The target is ferritin from Desulfuromonas sp.

Target sequence: MNSNDAVQQAIYDSLLTEKDAMDFYRTAALYVKNPDARRMFELLAKEEREHAEWFHRICNRIDLDEFLRLIDSGPSPDSSWLSRLDSIPDLENGELEVMKVAMRQEKDLEKELQRIADATEDPDVRQIYEANIASTHRHFEMISQEYNRLKELLSL

Starting binder sequence: RDIPLPPERQAFLDRVEDKFAEMVGNIEAAANTLDVFVKRFVKAGPGGEDILHNLLRFMQRTFGPDFEAVIDRLPPELRADAREVLAR

Computed backbone of the complex, before any changes:
Amino acid sequence: MNSNDAVQQAIYDSLLTEKDAMDFYRTAALYVKNPDARRMFELLAKEEREHAEWFHRICNRIDLDEFLRLIDSGPSPDSSWLSRLDSIPDLENGELEVMKVAMRQEKDLEKELQRIADATEDPDVRQIYEANIASTHRHFEMISQEYNRLKELLSL
Amino acid sequence: RDIPLPPERQAFLDRVEDKFAEMVGNIEAAANTLDVFVKRFVKAGPGGEDILHNLLRFMQRTFGPDFEAVIDRLPPELRADAREVLAR
């Protein structure tokens, strides 16, 4: 009973984290000048929305109407993902710095998702976390590849 | 009365305006998005006040009566900044 409540709290927190990631990538897509990077961030935002939907399906703390309102509420002022951009003084030219923030956040998220998956006994819940872990790892690799490509183009 | 912007800054503003246009009728999303963008992105660099001015004028035209409600949901300091920029 208490462990089931702890699992449900973790699922709800994971849902909120995926929504924050979605908002971060939607914001990043507006800022980047490079069309390939912008398209990558738009894809990542769409995938983070899908991840939030996966968590919603197994979350008993938020109904469909509440979920749709959350997804459509815009970025949280307290988003830890977005707050990492506060230290980038020239966002117009900070494409590489945005990608570095994104890579760090994806890596930290993968670690947290793995910790929750390892603590979860319910196979249906674990399956959702494992799918998200695989996707989060792929996100890191995609961003890393674009970062290296853009860095070489700018002779950095 | 939009302030002329360099082409790349105008392209950025165009994308931001398209995003806000999607939020017409959603005062909460518009206020939250405006808070984040102004605080973290528009005010961070040179020319940010010109972008903010044009964005607020766009929102005033596009949100109509809802625009004041969006501004009222902003934190007090940002609300004051937004009104000062509009008054110019």

Nothing here is measured in a lab: every structure is computed, and every effect is judged from the predicted interface.

The first variant combines E28W and R40E. For binding to the target, the pair is predicted to be strongly detrimental. In the starting binder, both positions lie in helix 2, where Glu28 rests against the target's Ser73, and Arg40 lies against target Leu82 and forms a salt bridge with target Asp86. The variant cannot be placed on the target with confidence, so its contacts are unknown. A glutamate at position 40 could repel Asp86, but the bulky tryptophan may also contribute. The starting design remains the incumbent.

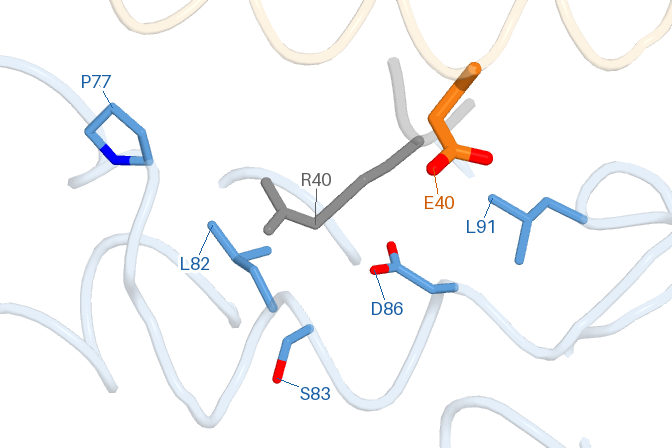
R40E laid onto the starting pose near target Leu82, Asp86 and Leu91, with the old side chain in gray, the new one in orange and target residues in blue. Only one of the repeated predictions is pictured each time, with dashes for its possible hydrogen bonds; the text goes by what most predictions agree on, which may be fewer bonds.

Next comes G45F, in a binder loop. The predicted binding verdict is steady. Gly45 has no consistent contact with the target, whereas the phenylalanine reaches target Glu92. Elsewhere, binder Asp35 settles against target Pro77, and binder Arg40 against target Ser83. An aromatic ring beside a charged loop residue may bury too little greasy surface to matter, and the mutation is not kept.

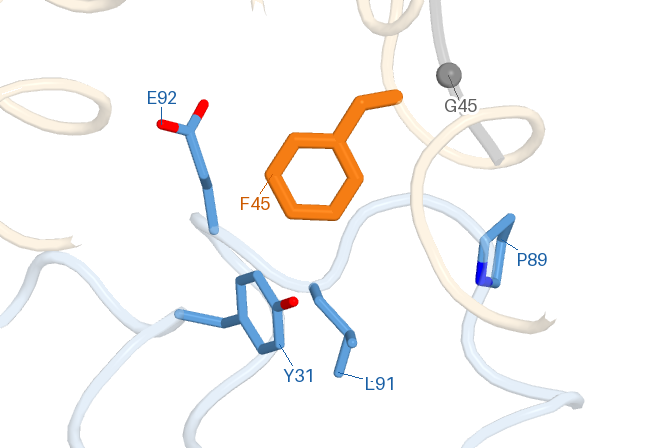
G45F with target Tyr31, Pro89, Leu91 and Glu92.

R9I changes helix 1. Predicted affinity for the target after this mutation is sharply reduced. Binder Arg9 forms a salt bridge with target Glu92, which isoleucine cannot make, and the variant has no reliable modelled placement. The lost bridge is a tempting explanation, but one substitution cannot separate losing arginine from introducing a branched, hydrophobic side chain. The incumbent stays.

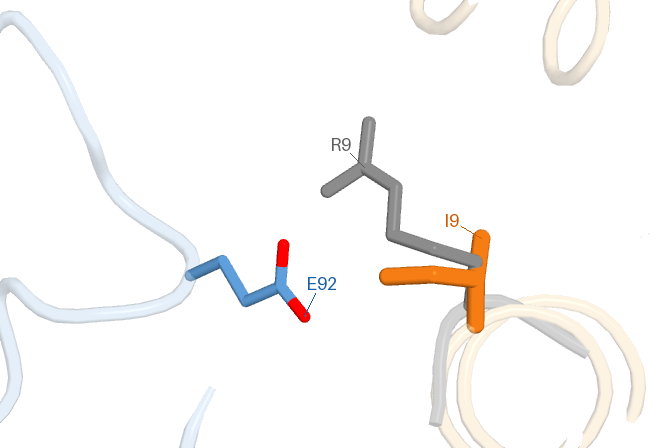
R9I laid onto the starting pose beside target Glu92.

Once E28R and V42W are introduced in helix 2, the binder is expected to become a much weaker one. Arg28 only grazes target Ser73, against which Glu28 sits snugly. Binder Val42 brushes target Tyr31, but the larger tryptophan finds no lasting partner. Both positions lose a little contact, which hardly explains so large a drop, and neither can be blamed alone. Both mutations are discarded.

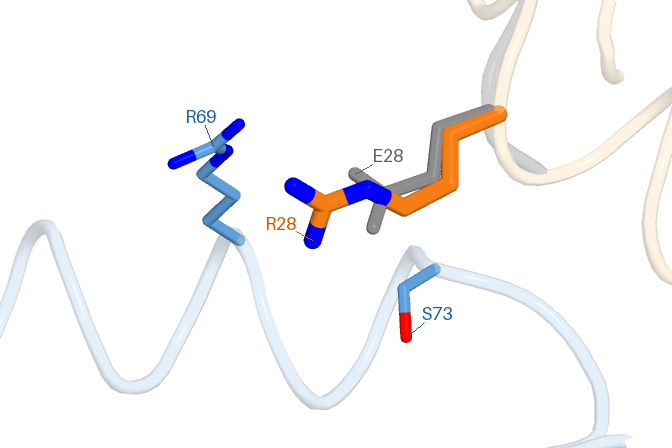
E28R near target Arg69 and Ser73.

Once V36E and R40W are made, the modelled interaction with the target is severely undermined. In the incumbent, Val36 leans on target Pro75, and Arg40 engages target Leu82 and Asp86. No trustworthy complex emerges for the variant. Putting a charge against a proline ring could be costly, as could exchanging a flexible, hydrogen-bonding arginine for a rigid tryptophan. The two effects cannot be separated, and the starting design holds.

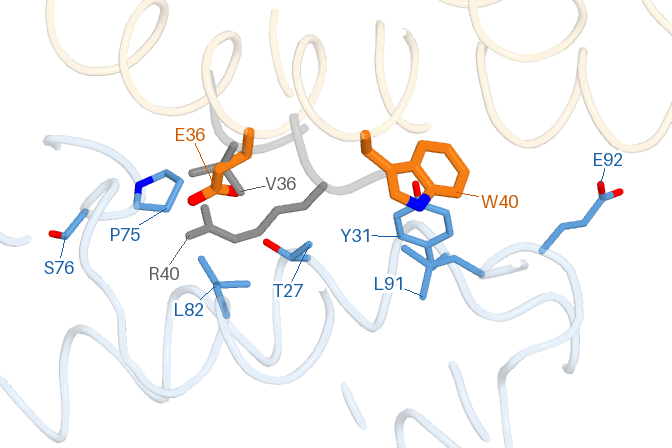
V36E and R40W laid onto the starting pose among target Thr27, Tyr31, Pro75, Leu82 and Leu91.

D35R reverses a charge in helix 2. For binding to the target, it is predicted to be beneficial. The short Asp35 hardly reaches target Pro77, while arginine lies along that ring and hydrogen bonds to the backbone of target Pro75 and Ser76. This probably suits a proline-rich loop, which offers backbone carbonyls to a long hydrogen-bond donor. Binder Phe12 also gains contact with target Glu92. Binder Arg40 gives up its Asp86 salt bridge while gaining contact with target Tyr31 and a hydrogen bond to the backbone of target Leu85, so that bridge appears dispensable. This variant becomes the incumbent.

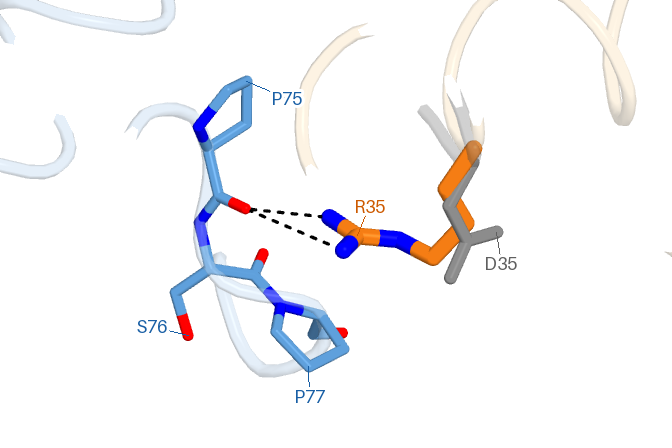
D35R beside target Pro75, Ser76 and Pro77.

K19F and T33Y alter helices 1 and 2 together. The predicted verdict on binding is an improvement. Binder Lys19 touches target Leu30, and phenylalanine keeps that contact while also lying against target Arg26, removing a positive charge from that arginine's neighborhood. Binder Thr33 only skims target Gly74 and Pro75, whereas tyrosine rests on both and reaches target Asp23 with a hydrogen bond. Binder Arg40 loses its contact with target Tyr31. Both rings plausibly fill space better, though the credit cannot be divided. The pair joins D35R in the new incumbent.

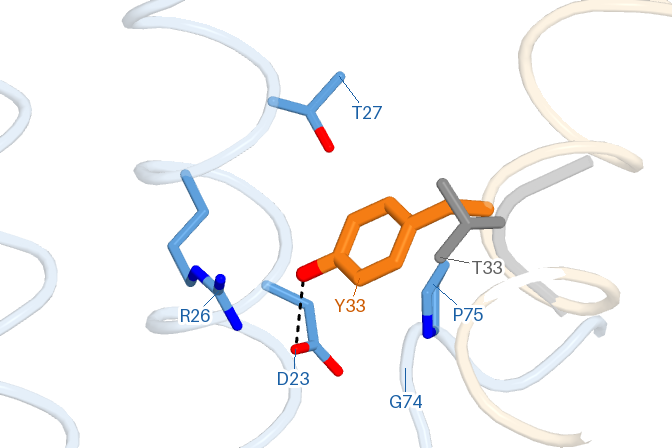
T33Y with target Asp23, Arg26, Thr27, Gly74 and Pro75.

F12Y adds a hydroxyl to a ring in helix 1. Computed affinity afterward is essentially unchanged. Phe12 covers target Leu30 and Tyr31, while tyrosine retains only Leu30. Nearby, binder Arg15 moves its hydrogen bond from the backbone of target Leu30 to that of Val32, and contacts shift around binder Lys39 and Arg40. The hydroxyl finds no partner, which may be why it adds nothing. Phe12 stays.

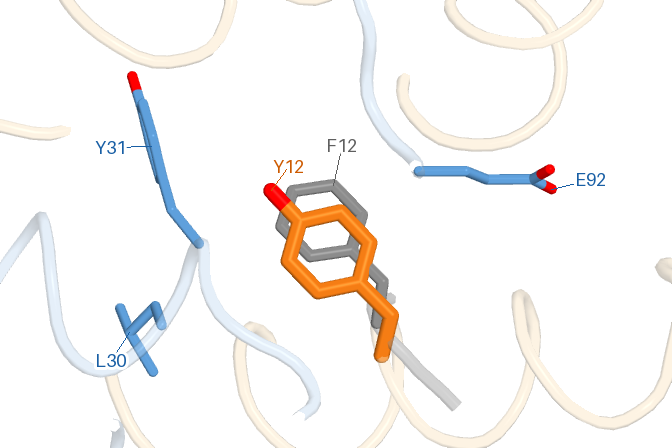
F12Y with target Leu30, Tyr31 and Glu92.

With K39R introduced in helix 2, the binder is predicted to be neither tighter nor weaker. Lysine and arginine both form a salt bridge with target Asp86, so either positive side chain seems to serve. Binder Lys43 loses its hydrogen bond to the Asp86 backbone at no evident cost. The incumbent keeps Lys39.

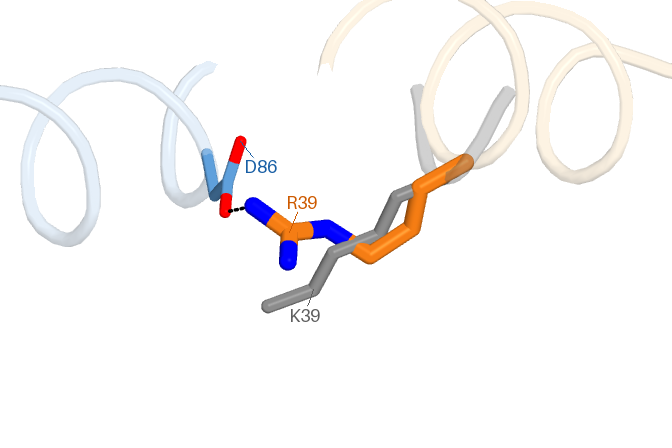
K39R beside target Asp86.

Once R15P is made in helix 1, the predicted interaction is preserved at about the incumbent's level. Binder Arg15 hydrogen bonds to the backbone of target Leu30 and lies against target Arg38, despite their shared charge. Proline makes only glancing contact with either. Binder Phe12 also loses Leu30, while binder Arg40 and Phe41 gain contact with target Tyr31 and Leu91, respectively. Proline usually strains a helix, but relief from charge repulsion and the new contacts may offset the losses. The mutation is not adopted.

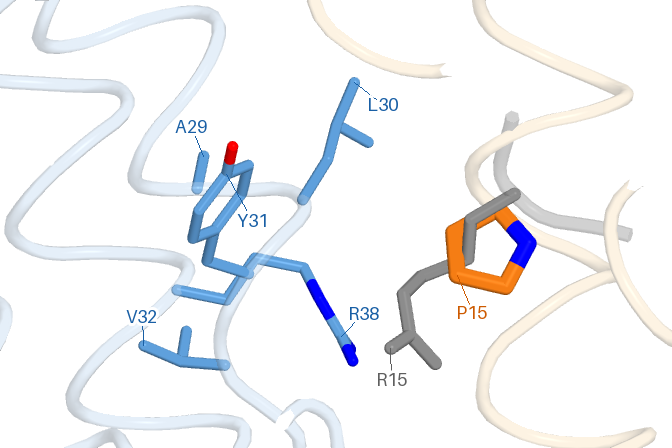
R15P with target Leu30, Tyr31, Val32 and Arg38.

Y33K revisits helix 2. For binding to the target, it is computed to be highly detrimental. Tyr33 hydrogen bonds to target Asp23 and covers target Gly74 and Pro75, and with lysine the complex can no longer be modelled confidently. Lysine might seem a natural partner for Asp23, but it lacks a flat ring and brings a positive charge near target Arg26. Since earlier designs manage with threonine here, the charge may matter as well as the lost ring. Tyr33 is retained.

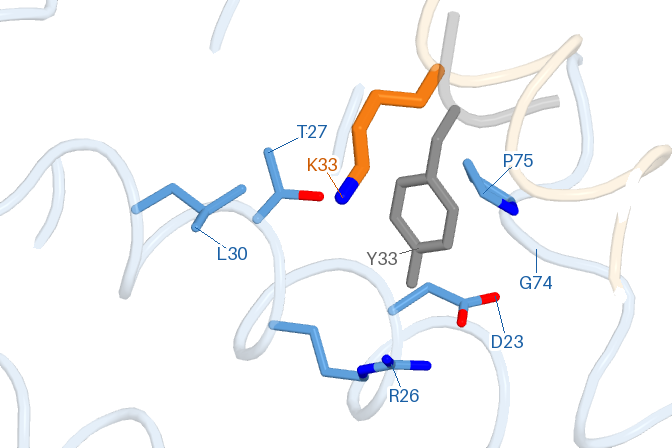
Y33K laid onto the incumbent's pose near target Asp23, Arg26, Gly74 and Pro75.

For K43R, in helix 2, the predicted binding verdict is no real change. Both side chains hydrogen bond to the backbone of target Asp86, and arginine also leans against that residue. This conservative swap apparently repeats what lysine already does, so the incumbent stands.

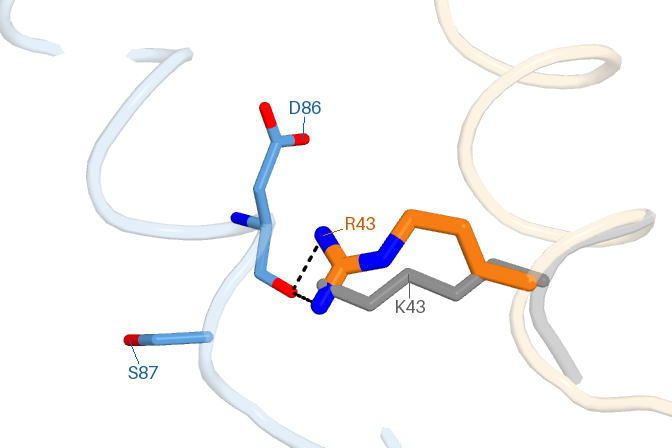
K43R beside target Asp86 and Ser87.

R9S returns to helix 1. Expected affinity after this mutation is about the same. Serine gives up the salt bridge to target Glu92 and makes no stable target contact, and binder Lys43 loses its hydrogen bond to the backbone of target Asp86. The Glu92 bridge is therefore not essential in this design. The earlier R9I result may reflect isoleucine itself, or a starting interface less able to absorb a loss. Arg9 is kept.

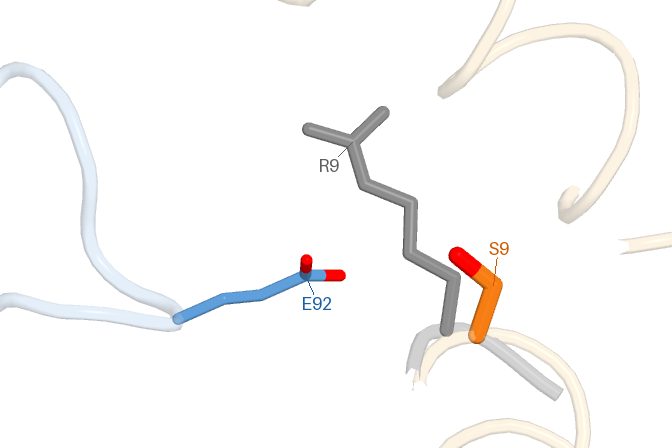
R9S beside target Glu92.

Once V36Y is introduced in helix 2, the binder is predicted to bind more tightly. Valine touches target Pro75, whereas tyrosine extends to the target's helical residues Thr27, Leu82 and Leu85 and hydrogen bonds to target Tyr31. The ring seems to fill a largely hydrophobic hollow while its hydroxyl finds a partner. Binder Arg40 also gains a hydrogen bond to Tyr31, and binder Glu8 and Phe41 meet target Glu92 and Leu91, respectively. Binder Phe37 loses Tyr31, and binder Arg40 and Lys43 each shed a hydrogen bond to the target backbone. This variant takes over as the incumbent.

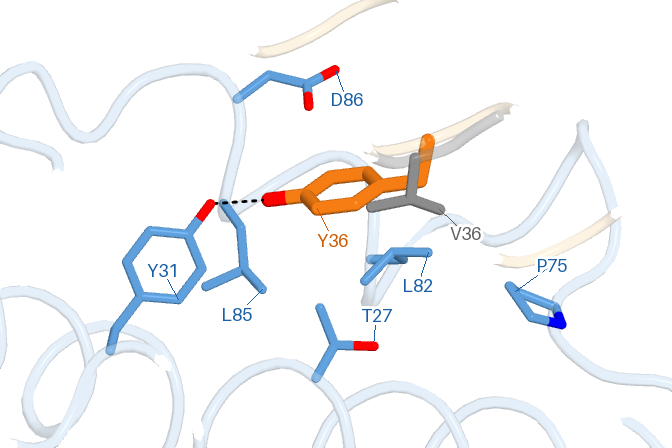
V36Y among target Thr27, Tyr31, Pro75, Leu82 and Leu85.

With E28A and F37I made together in helix 2, the modelled interaction is undermined. Ala28 keeps only a faint contact with target Ser73. Phe37 sits firmly against target Leu30, while isoleucine merely brushes Leu30 and Tyr31. Binder Phe12 loses Leu30 too, and contacts rearrange around target Tyr31 and Glu92. Thinner coverage of Leu30 is a plausible cause, but every variant that alters Glu28 also fares worse, always alongside another mutation. Neither change is kept.

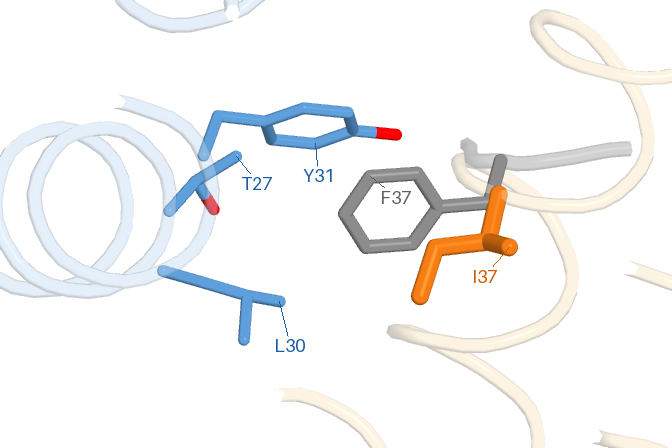
F37I with target Thr27, Leu30 and Tyr31.

The best design overall carries K19F, T33Y, D35R and V36Y. Its interface is confidently modelled, and its predicted binding is far better than that of the starting design.

Final binder sequence: RDIPLPPERQAFLDRVEDFFAEMVGNIEAAANYLRYFVKRFVKAGPGGEDILHNLLRFMQRTFGPDFEAVIDRLPPELRADAREVLAR

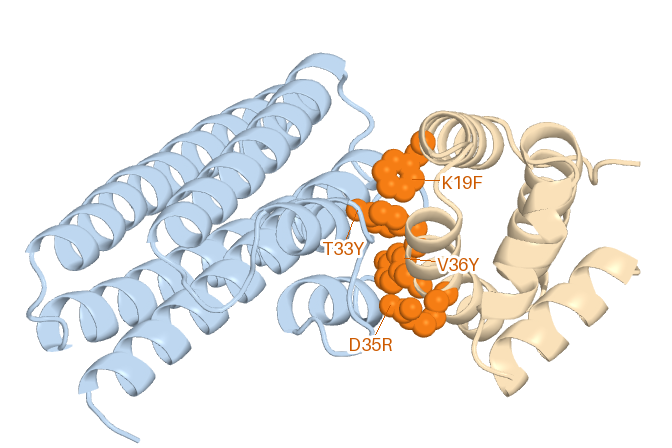
The final complex, with the target in pale blue, the binder in pale orange and the side chains that differ from the start as orange spheres.

The predictions favor a binder that lays aromatic side chains over this target's hydrophobic surface. Binder Phe12, Phe19 and Phe37 surround target Leu30, Phe41 meets target Leu91, and Tyr36 fits among target Thr27, Leu82 and Leu85 while hydrogen bonding to Tyr31. Along the target loop from Ser73 to Pro77, they favor a tyrosine at binder position 33 that also reaches target Asp23, and an arginine at 35 that donates hydrogen bonds to the loop's backbone.

Binder Glu28 and Arg40 are safest left in place, although neither is tested alone. Lysine and arginine serve equally at 39 and 43, and the individual swaps F12Y, R15P, R9S and G45F bring no predicted gain. The predictions argue against lysine at 33 and, at least in the starting design, isoleucine at 9. With less certainty, because these changes come in pairs, they also discourage an acid at 36, an acid or tryptophan at 40, tryptophan at 42, and giving up the aromatic ring at 37.